Biochemist: We have an 83-residue minibinder against endoribonuclease YbeY from Pseudomonadota.

The target sequence is: MAVSVEISISDSIESGEDDVPEPGLLQQWAAAAYLGEASAIVSIRVSSSAEIQQLNKDYRHKDKLTNVLSFPMQLPEDLEIDLSDDILGDIALCASVINDEAVQQSKSKEAHWAHMVVHGMLHLQGYDHISEADAAEMEQLEIDILEQLDFPDPYRVTETA

The starting binder is: SRPAEVGRELAAFIERDTSREGVRRELQRLLDKQGIGLNPLAFSALFRLVMQAVKNGQANAEMLARLVAFVEEWMRTVEVKAN

Computed backbone of the complex, before any changes:
């Protein structure tokens, strides 16, 4: 397996209060989104609402909830540690926000969770959506990866006839 | 410095115990002792780097101090991405 995924779950969520996909699924989705060939390590944290709001406030200066935050890591050149694996960084996922969004958008919870994992993984690999061109590239990668995982296009607006 | 204190004590511990759980607990204890506050993601990142250093035979006091200092700086400077 080209990517090792370390998963931690906040204590409040470990009590079984929110639906969270099995760790094996989170790992499968992260691995599908890894586009590199070298061995890599990523950490995924399933965060409480309070925790992710604090992270969003501390790091983005936005005191509000969000669904996913990505923390890319770049080791400084002068830190002479020999790594057998690339360390991509961390992804924080807010279970309650993701589950609520899936309901509000009429998506399966599993599909919306997979999209959030894929999205975070692409951010750790340097993709972004600041410019229109960059956003189109990142979104197409998400669509392609999710299709390989048998999930629908997350950007398609579907109306019931 | 506080990173140097953590580096020295953790290196000494690792000479006796390289187990993943032992190192994790000792790292947390030493950070608390020195008043170095890391959120859970930063702690996890530091722990991963420490375990890589242990794996590669580089877990000496100087390397470990540099890893602590790096993670503190990363926590201050990382460009966090949202959906």
């Amino acid at each position: 397996m080209a990517v090792s995924v370390e998963i931690s779950i906040s204590d409040s969520i470990e009590s079984g209060e929110d639906d969270v996909p099995e760790p094996g699924l989170l790992q499968q989705w992260a691995a599908a989104a890894y586009l590199g060939e070298a061995s890599a390590i990523v950490s995924i944290r399933v965060s409480s609402s309070a925790e992710i709001q604090q992270l969003n406030k501390d790091y983005r200066h936005k005191d509000k909830l969000t669904n996913v935050l990505s923390f890319p890591m770049q080791l400084p050149e002068d830190l002479e540690i020999d790594l057998s694996d690339d360390i991509l960084g961390d992804i924080a996922l807010c279970a309650s926000v993701i589950n609520d969004e899936a309901v509000q958008q009429s998506k399966s919870k599993e599909a919306h969770w997979a999209h959030m994992v894929v999205h975070g993984m692409l951010h750790l690999q340097g993709y972004d959506h600041i410019s229109e061109a960059d956003a189109a590239e990142m979104e197409q990668l998400e669509i392609d990866i999710l299709e390989q995982l048998d999930f629908p296009d997350p950007y398609r607006v579907t109306e019931t006839a | 410095s506080r990173p140097a204190e953590v580096g020295r004590e953790l290196a000494a511990f690792i000479e006796r115990d390289t187990s993943r759980e032992g190192v994790r607990r000792e790292l947390q204890r030493l950070l608390d002792k020195q008043g170095i506050g890391l959120n859970p993601l930063a702690f996890s990142a530091l722990f991963r780097l420490v375990m890589q250093a242990v794996k590669n035979g580089q877990a000496n006091a100087e390397m470990l101090a540099r890893l602590v200092a790096f993670v503190e700086e990363w926590m201050r400077t990382v460009e966090v991405k949202a959906n």

How does it sit on the target?

Structural biologist: Every structure and binding effect here is a computed prediction, and none is a measurement. The binder's third helix lies across target strand residues, including S43 and D90. Its fourth helix meets a largely hydrophobic stretch of the target from F71 to I81. Its tail then runs past target Y59 and R60, pairs with the backbone of S70, and reaches H119 and H123.

Biochemist: What does A82L do in that tail?

Structural biologist: It scores below the starting design, which stays the incumbent. Leucine keeps alanine's contact with target R60 and adds T66, but its backbone hydrogen bond to target H129 disappears, as does the salt bridge from binder K81 to target D128. The extra bulk may shift the tail.

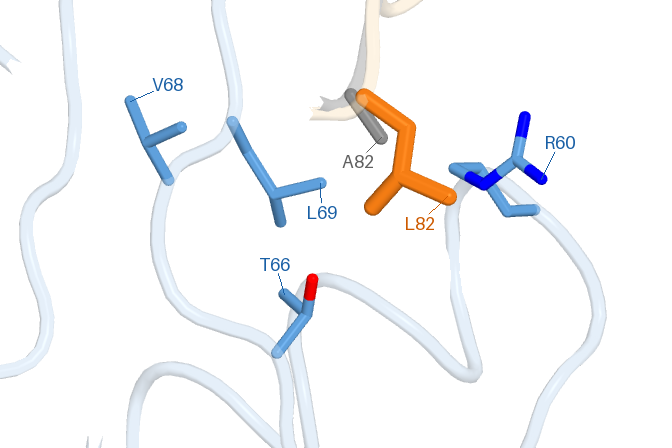
Binder edit A82L, with the old side chain in gray, the new one in orange, and target R60, T66, V68 and L69 in blue. Each close-up shows one of several predicted models, with close polar atoms joined by dashes; the text follows the consensus of the predictions, so the two can differ.

Biochemist: And M75K, in the fourth helix?

Structural biologist: That also scores below the incumbent. Methionine's backbone hydrogen-bonds to target Y59, whereas lysine only rests against that residue. Losing the bond may be the cost.

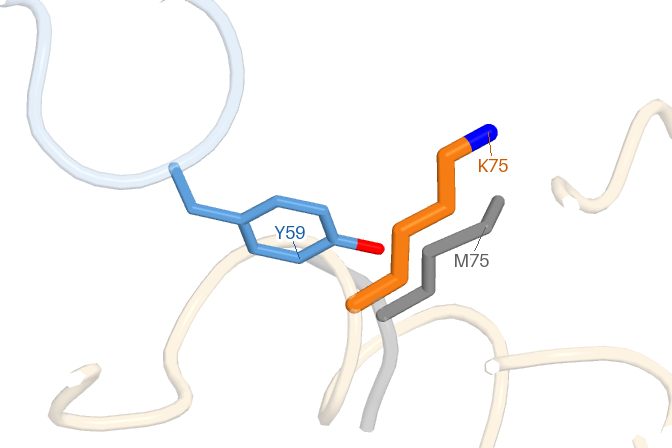
Binder edit M75K beside target Y59.

Biochemist: How does R48H fare in the third helix?

Structural biologist: It scores above the start and becomes the incumbent. Histidine keeps arginine's contact with target E6 and hydrogen bond to S43, gives up the salt bridge to D90, and touches target I41. Elsewhere, binder R24 pairs with target E6, and binder Q52 gains hydrogen bonds to target S84 and D85. A shorter side chain may let the helix settle more comfortably.

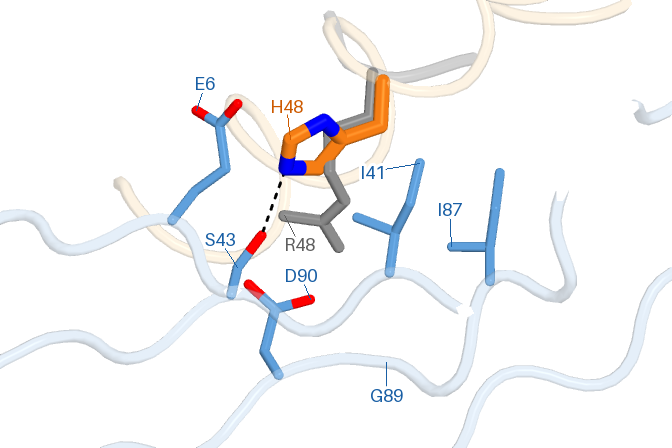
Binder edit R48H among target E6, I41, S43, I87 and D90.

Biochemist: With H48 carried forward, what about K81R plus N83I in the tail?

Structural biologist: The pair scores below the incumbent. Arginine preserves lysine's backbone pairing with target S70 and contact with H123. Isoleucine adds contacts with target V68 and M116 but forfeits asparagine's hydrogen bond to H119, and binder A82 loses its bond to target H129. Those polar losses could matter, though neither edit is tested alone.

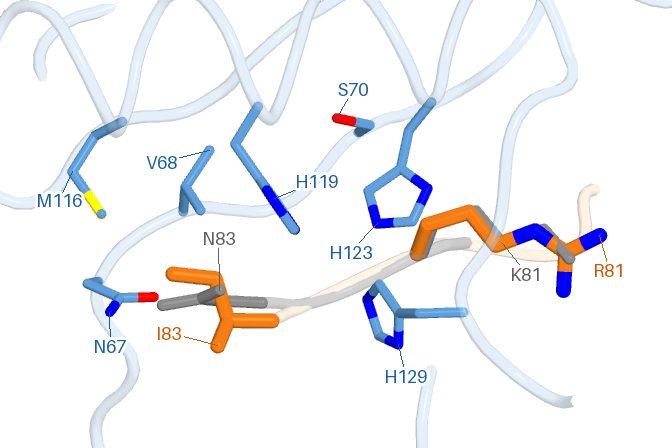
Binder edits K81R and N83I with target N67, V68, S70, M116, H119 and H123.

Biochemist: What happens with L49E in the third helix?

Structural biologist: This variant scores far below the incumbent. Leucine nestles against target L75 and I87, while glutamate retains only I87. Binder Q52 and K55 also lose contacts around target L83 and S84. The likely problem is a charge drawn out of water onto a hydrophobic patch.

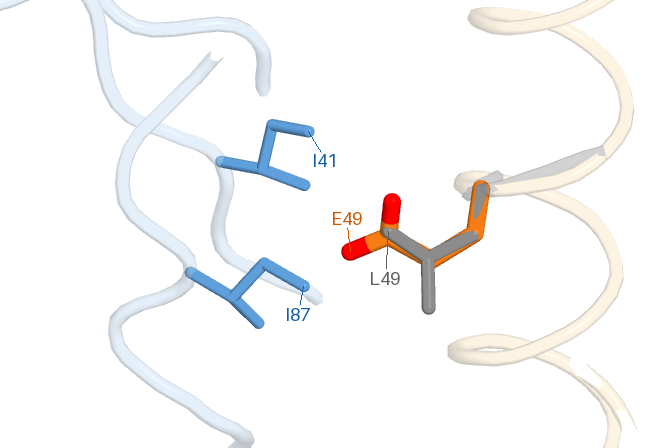
Binder edit L49E near target I41 and I87, with the old binder overlaid on the new pose.

Biochemist: And S44H, on the same helix?

Structural biologist: It scores below the incumbent. Serine only grazes target S43 and D90. Histidine reaches target S8, but the salt bridge from binder R24 to target E6 goes, along with contacts to target S84. Perhaps the ring nudges the helix out of place.

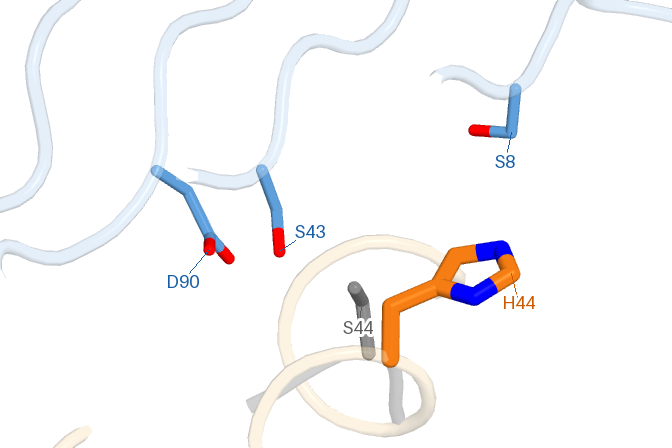
Binder edit S44H with target S8, S43 and D90.

Biochemist: How about V78L in the tail?

Structural biologist: That scores far below the incumbent. Both side chains touch target Y59, F71 and P72, and binder A82 loses its backbone bond to target H129. The contacts don't explain so large a drop, although valine's compact, beta-branched shape may suit an extended tail better.

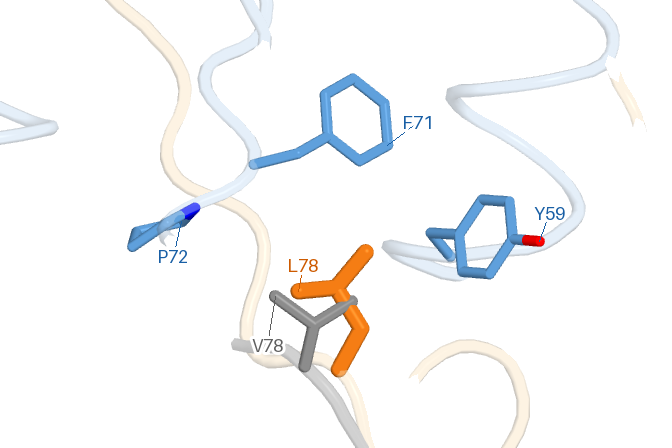
Binder edit V78L against target Y59, F71 and P72.

Biochemist: What does L67T do in the fourth helix?

Structural biologist: Threonine scores below the incumbent's leucine. Leucine spans target L79 and I81, but the shorter, more polar threonine reaches only I81. Nearby contacts rearrange too, and reduced hydrophobic coverage is a plausible cause.

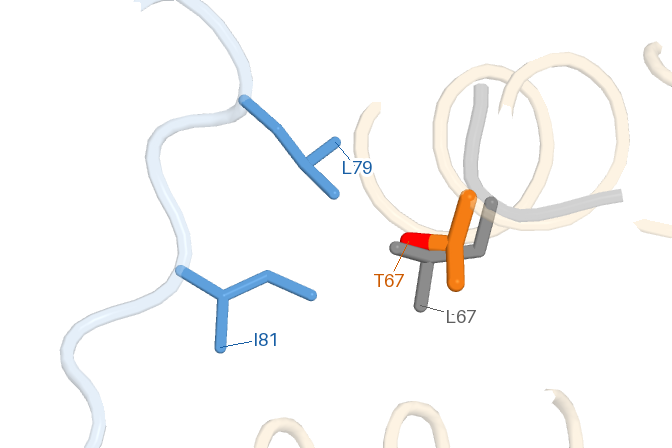
Binder edit L67T beside target L79 and I81.

Biochemist: Suppose Q52L in the third helix comes with V80E in the tail?

Structural biologist: Together they score far below the incumbent. Leucine keeps target L83 and adds target I41, but drops glutamine's hydrogen bonds to S84 and D85. Glutamate gains a salt bridge to target R60 and a bond to the S70 backbone, while losing valine's contact with Y59. Either edit could be responsible, and the new salt bridge doesn't rescue the pair.

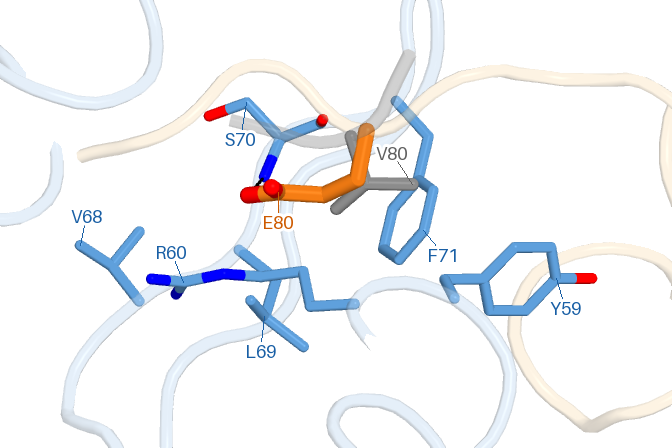
Binder edit V80E among target Y59, R60, L69, S70 and F71.

Biochemist: And V80R by itself?

Structural biologist: It too scores far below the incumbent. Valine fits among target Y59, R60, L69 and F71. Arginine loses L69, while binder V78 leaves target Y59 and binder A82 loses its bond to target H123. A long, charged side chain seems poorly suited to this mostly hydrophobic site.

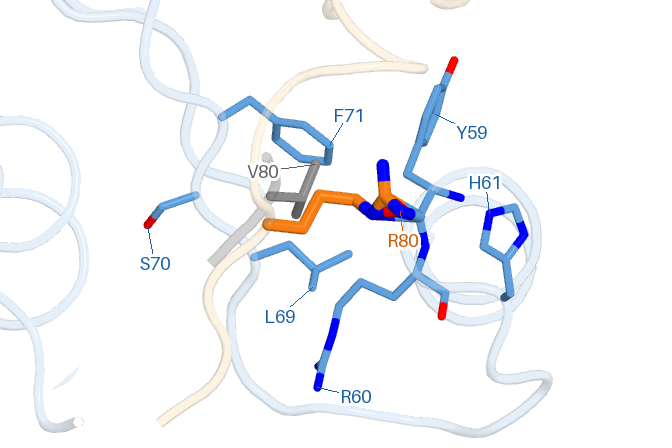
Binder edit V80R among target Y59, R60, L69 and F71.

Biochemist: What about Q52E with M63Q, across the third and fourth helices?

Structural biologist: They score about level with the incumbent, so neither is kept. Glutamate retains glutamine's contact with target L83 and still hydrogen-bonds to S84 and D85, though it sits near D85's like charge. Binder position 63 trades contact with target I81 for a bond to the E80 backbone, and binder R66 gains a salt bridge to E80. Gains and losses may cancel.

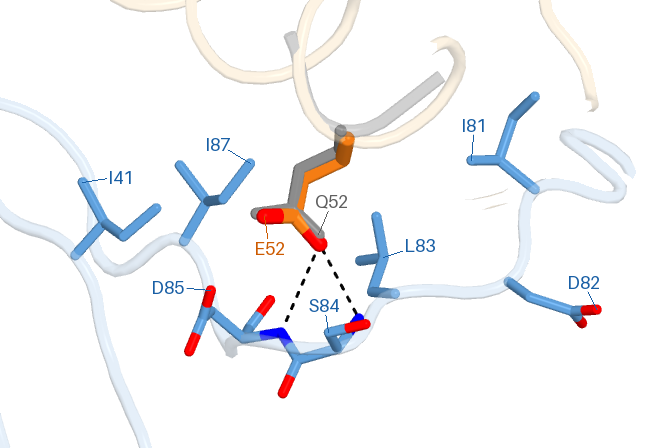
Binder edit Q52E with target L83, S84, D85 and I87.

Biochemist: What does R20Y do in the second helix?

Structural biologist: It scores about the same, and the incumbent stays. Arginine's salt bridge to target E6 gives way to a glancing tyrosine contact, suggesting that this bridge contributes little.

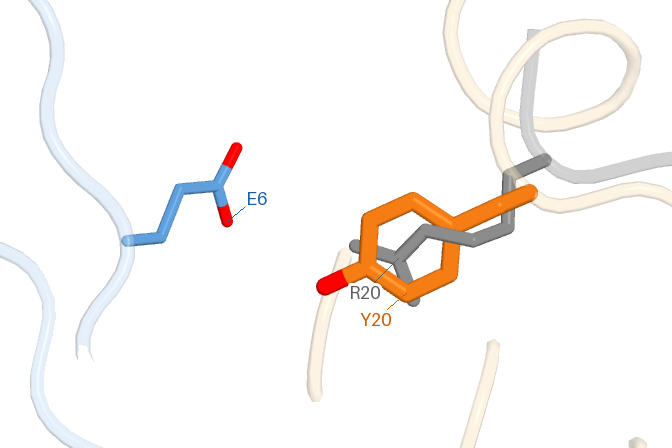
Binder edit R20Y beside target E6.

Biochemist: And N39D, in the loop before the third helix?

Structural biologist: This one scores above the incumbent and is carried forward with H48. Aspartate keeps asparagine's hydrogen bond to target Y59 and now lies snugly against L55 and Y59. Binder L41 gains contact with target L55 and binder S44 bonds to target D90, although binder W74 loses some packing. Aspartate may accept tyrosine's hydrogen bond more readily, or stabilize the start of the helix.

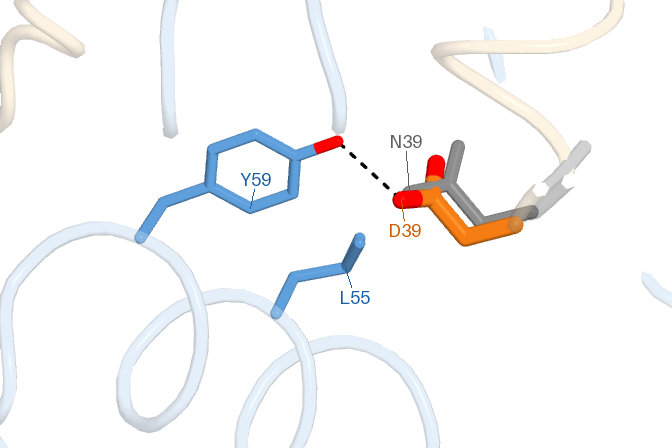
Binder edit N39D with target L55 and Y59.

Biochemist: On that background, how do L49M and V78M fare?

Structural biologist: The variant scores far below the incumbent. Binder position 49 keeps target M73 and I87 but loses L75, while position 78 keeps target Y59 and exchanges P72 for F71. Binder D39 and L41 also lose contact with target L55. Flexible methionines may fit less well than the branched residues, but their effects can't be separated here.

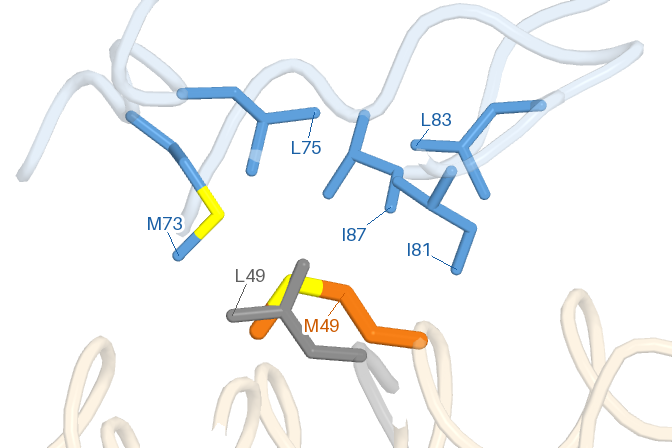
Binder edit L49M among target M73, L75, I81, L83 and I87.

Biochemist: What about N56L in the third helix with M63I in the fourth?

Structural biologist: That combination scores below the incumbent. Leucine touches target L83 in place of asparagine's hydrogen bonds to D82 and S84. Isoleucine meets target D82 instead of methionine's partner, I81. Binder S44 also loses its bonds to target S43 and D90. Lost hydrogen bonding is a reasonable explanation, without singling out either edit.

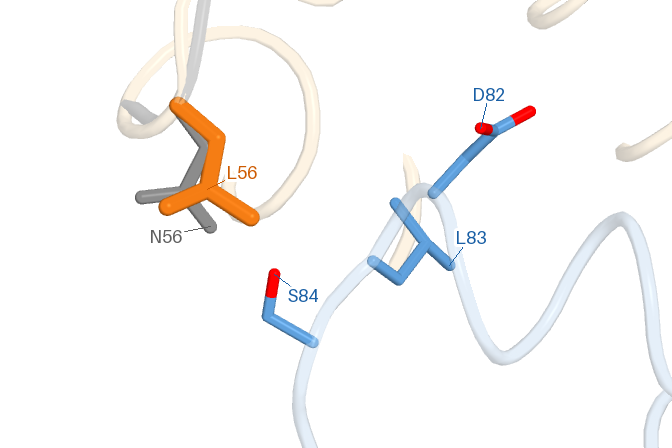
Binder edit N56L near target D82, L83 and S84, with the old binder overlaid on the new pose.

Biochemist: And L41I with H48N, both in the third helix?

Structural biologist: They score above the incumbent, and both are kept. Isoleucine retains leucine's contacts with target L55, F71 and D90 and adds R45. Asparagine stays against target I87, leaves target I41, and hydrogen-bonds to S43, where the incumbent's histidine bonds to E6. Binder M75 and V78 gain contacts with target Y59 and F71, respectively. The binder may seat better overall, but the credit belongs to the pair.

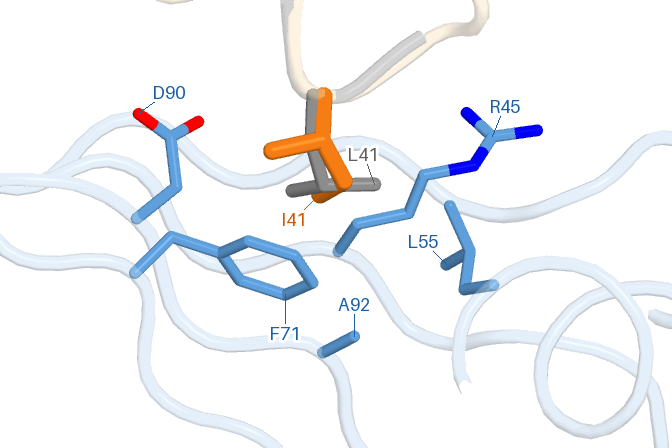
Binder edit L41I among target R45, L55, F71, D90 and A92.

Biochemist: Which design comes out best overall?

Structural biologist: That last variant, which differs from the start by N39D, L41I and R48N. It scores far above the starting design, and its interface is predicted with confidence.

Its sequence is: SRPAEVGRELAAFIERDTSREGVRRELQRLLDKQGIGLDPIAFSALFNLVMQAVKNGQANAEMLARLVAFVEEWMRTVEVKAN

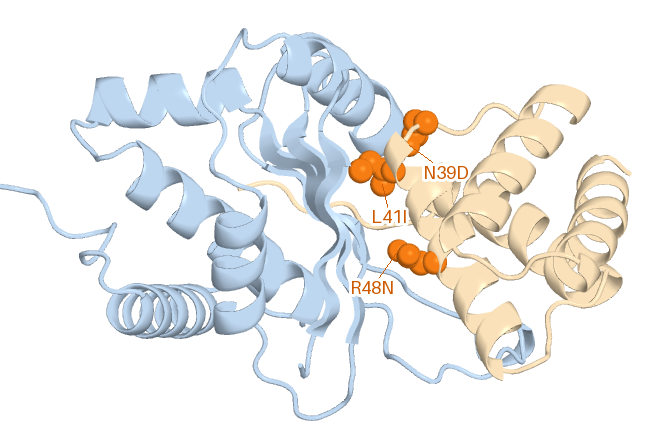
The whole final complex, with the target in pale blue, the binder in pale orange, and side chains that differ from the start as orange spheres.

Biochemist: So what does this target want from a binder?

Structural biologist: The predictions favor closely fitted hydrophobic side chains. These are binder L49 against target M73, L75 and I87, binder L67 against target L79 and I81, and binder valines 78 and 80 around target Y59 and F71. They also favor aspartate at binder 39 to meet target Y59, and isoleucine at 41 together with asparagine at 48. Small residues do better at binder 44 and 82. Hydrogen-bonding side chains appear preferable at binder 52, 56 and 83, though that evidence comes from paired edits.

The predictions argue most strongly against charge at binder 49 or 80 and against a longer side chain at 78, where even leucine is costly. Salt bridges are a poor guide here, since binder R48 can be replaced with a gain and R20 with little change. The modelled interface favors a close hydrophobic fit with the surrounding hydrogen bonds intact.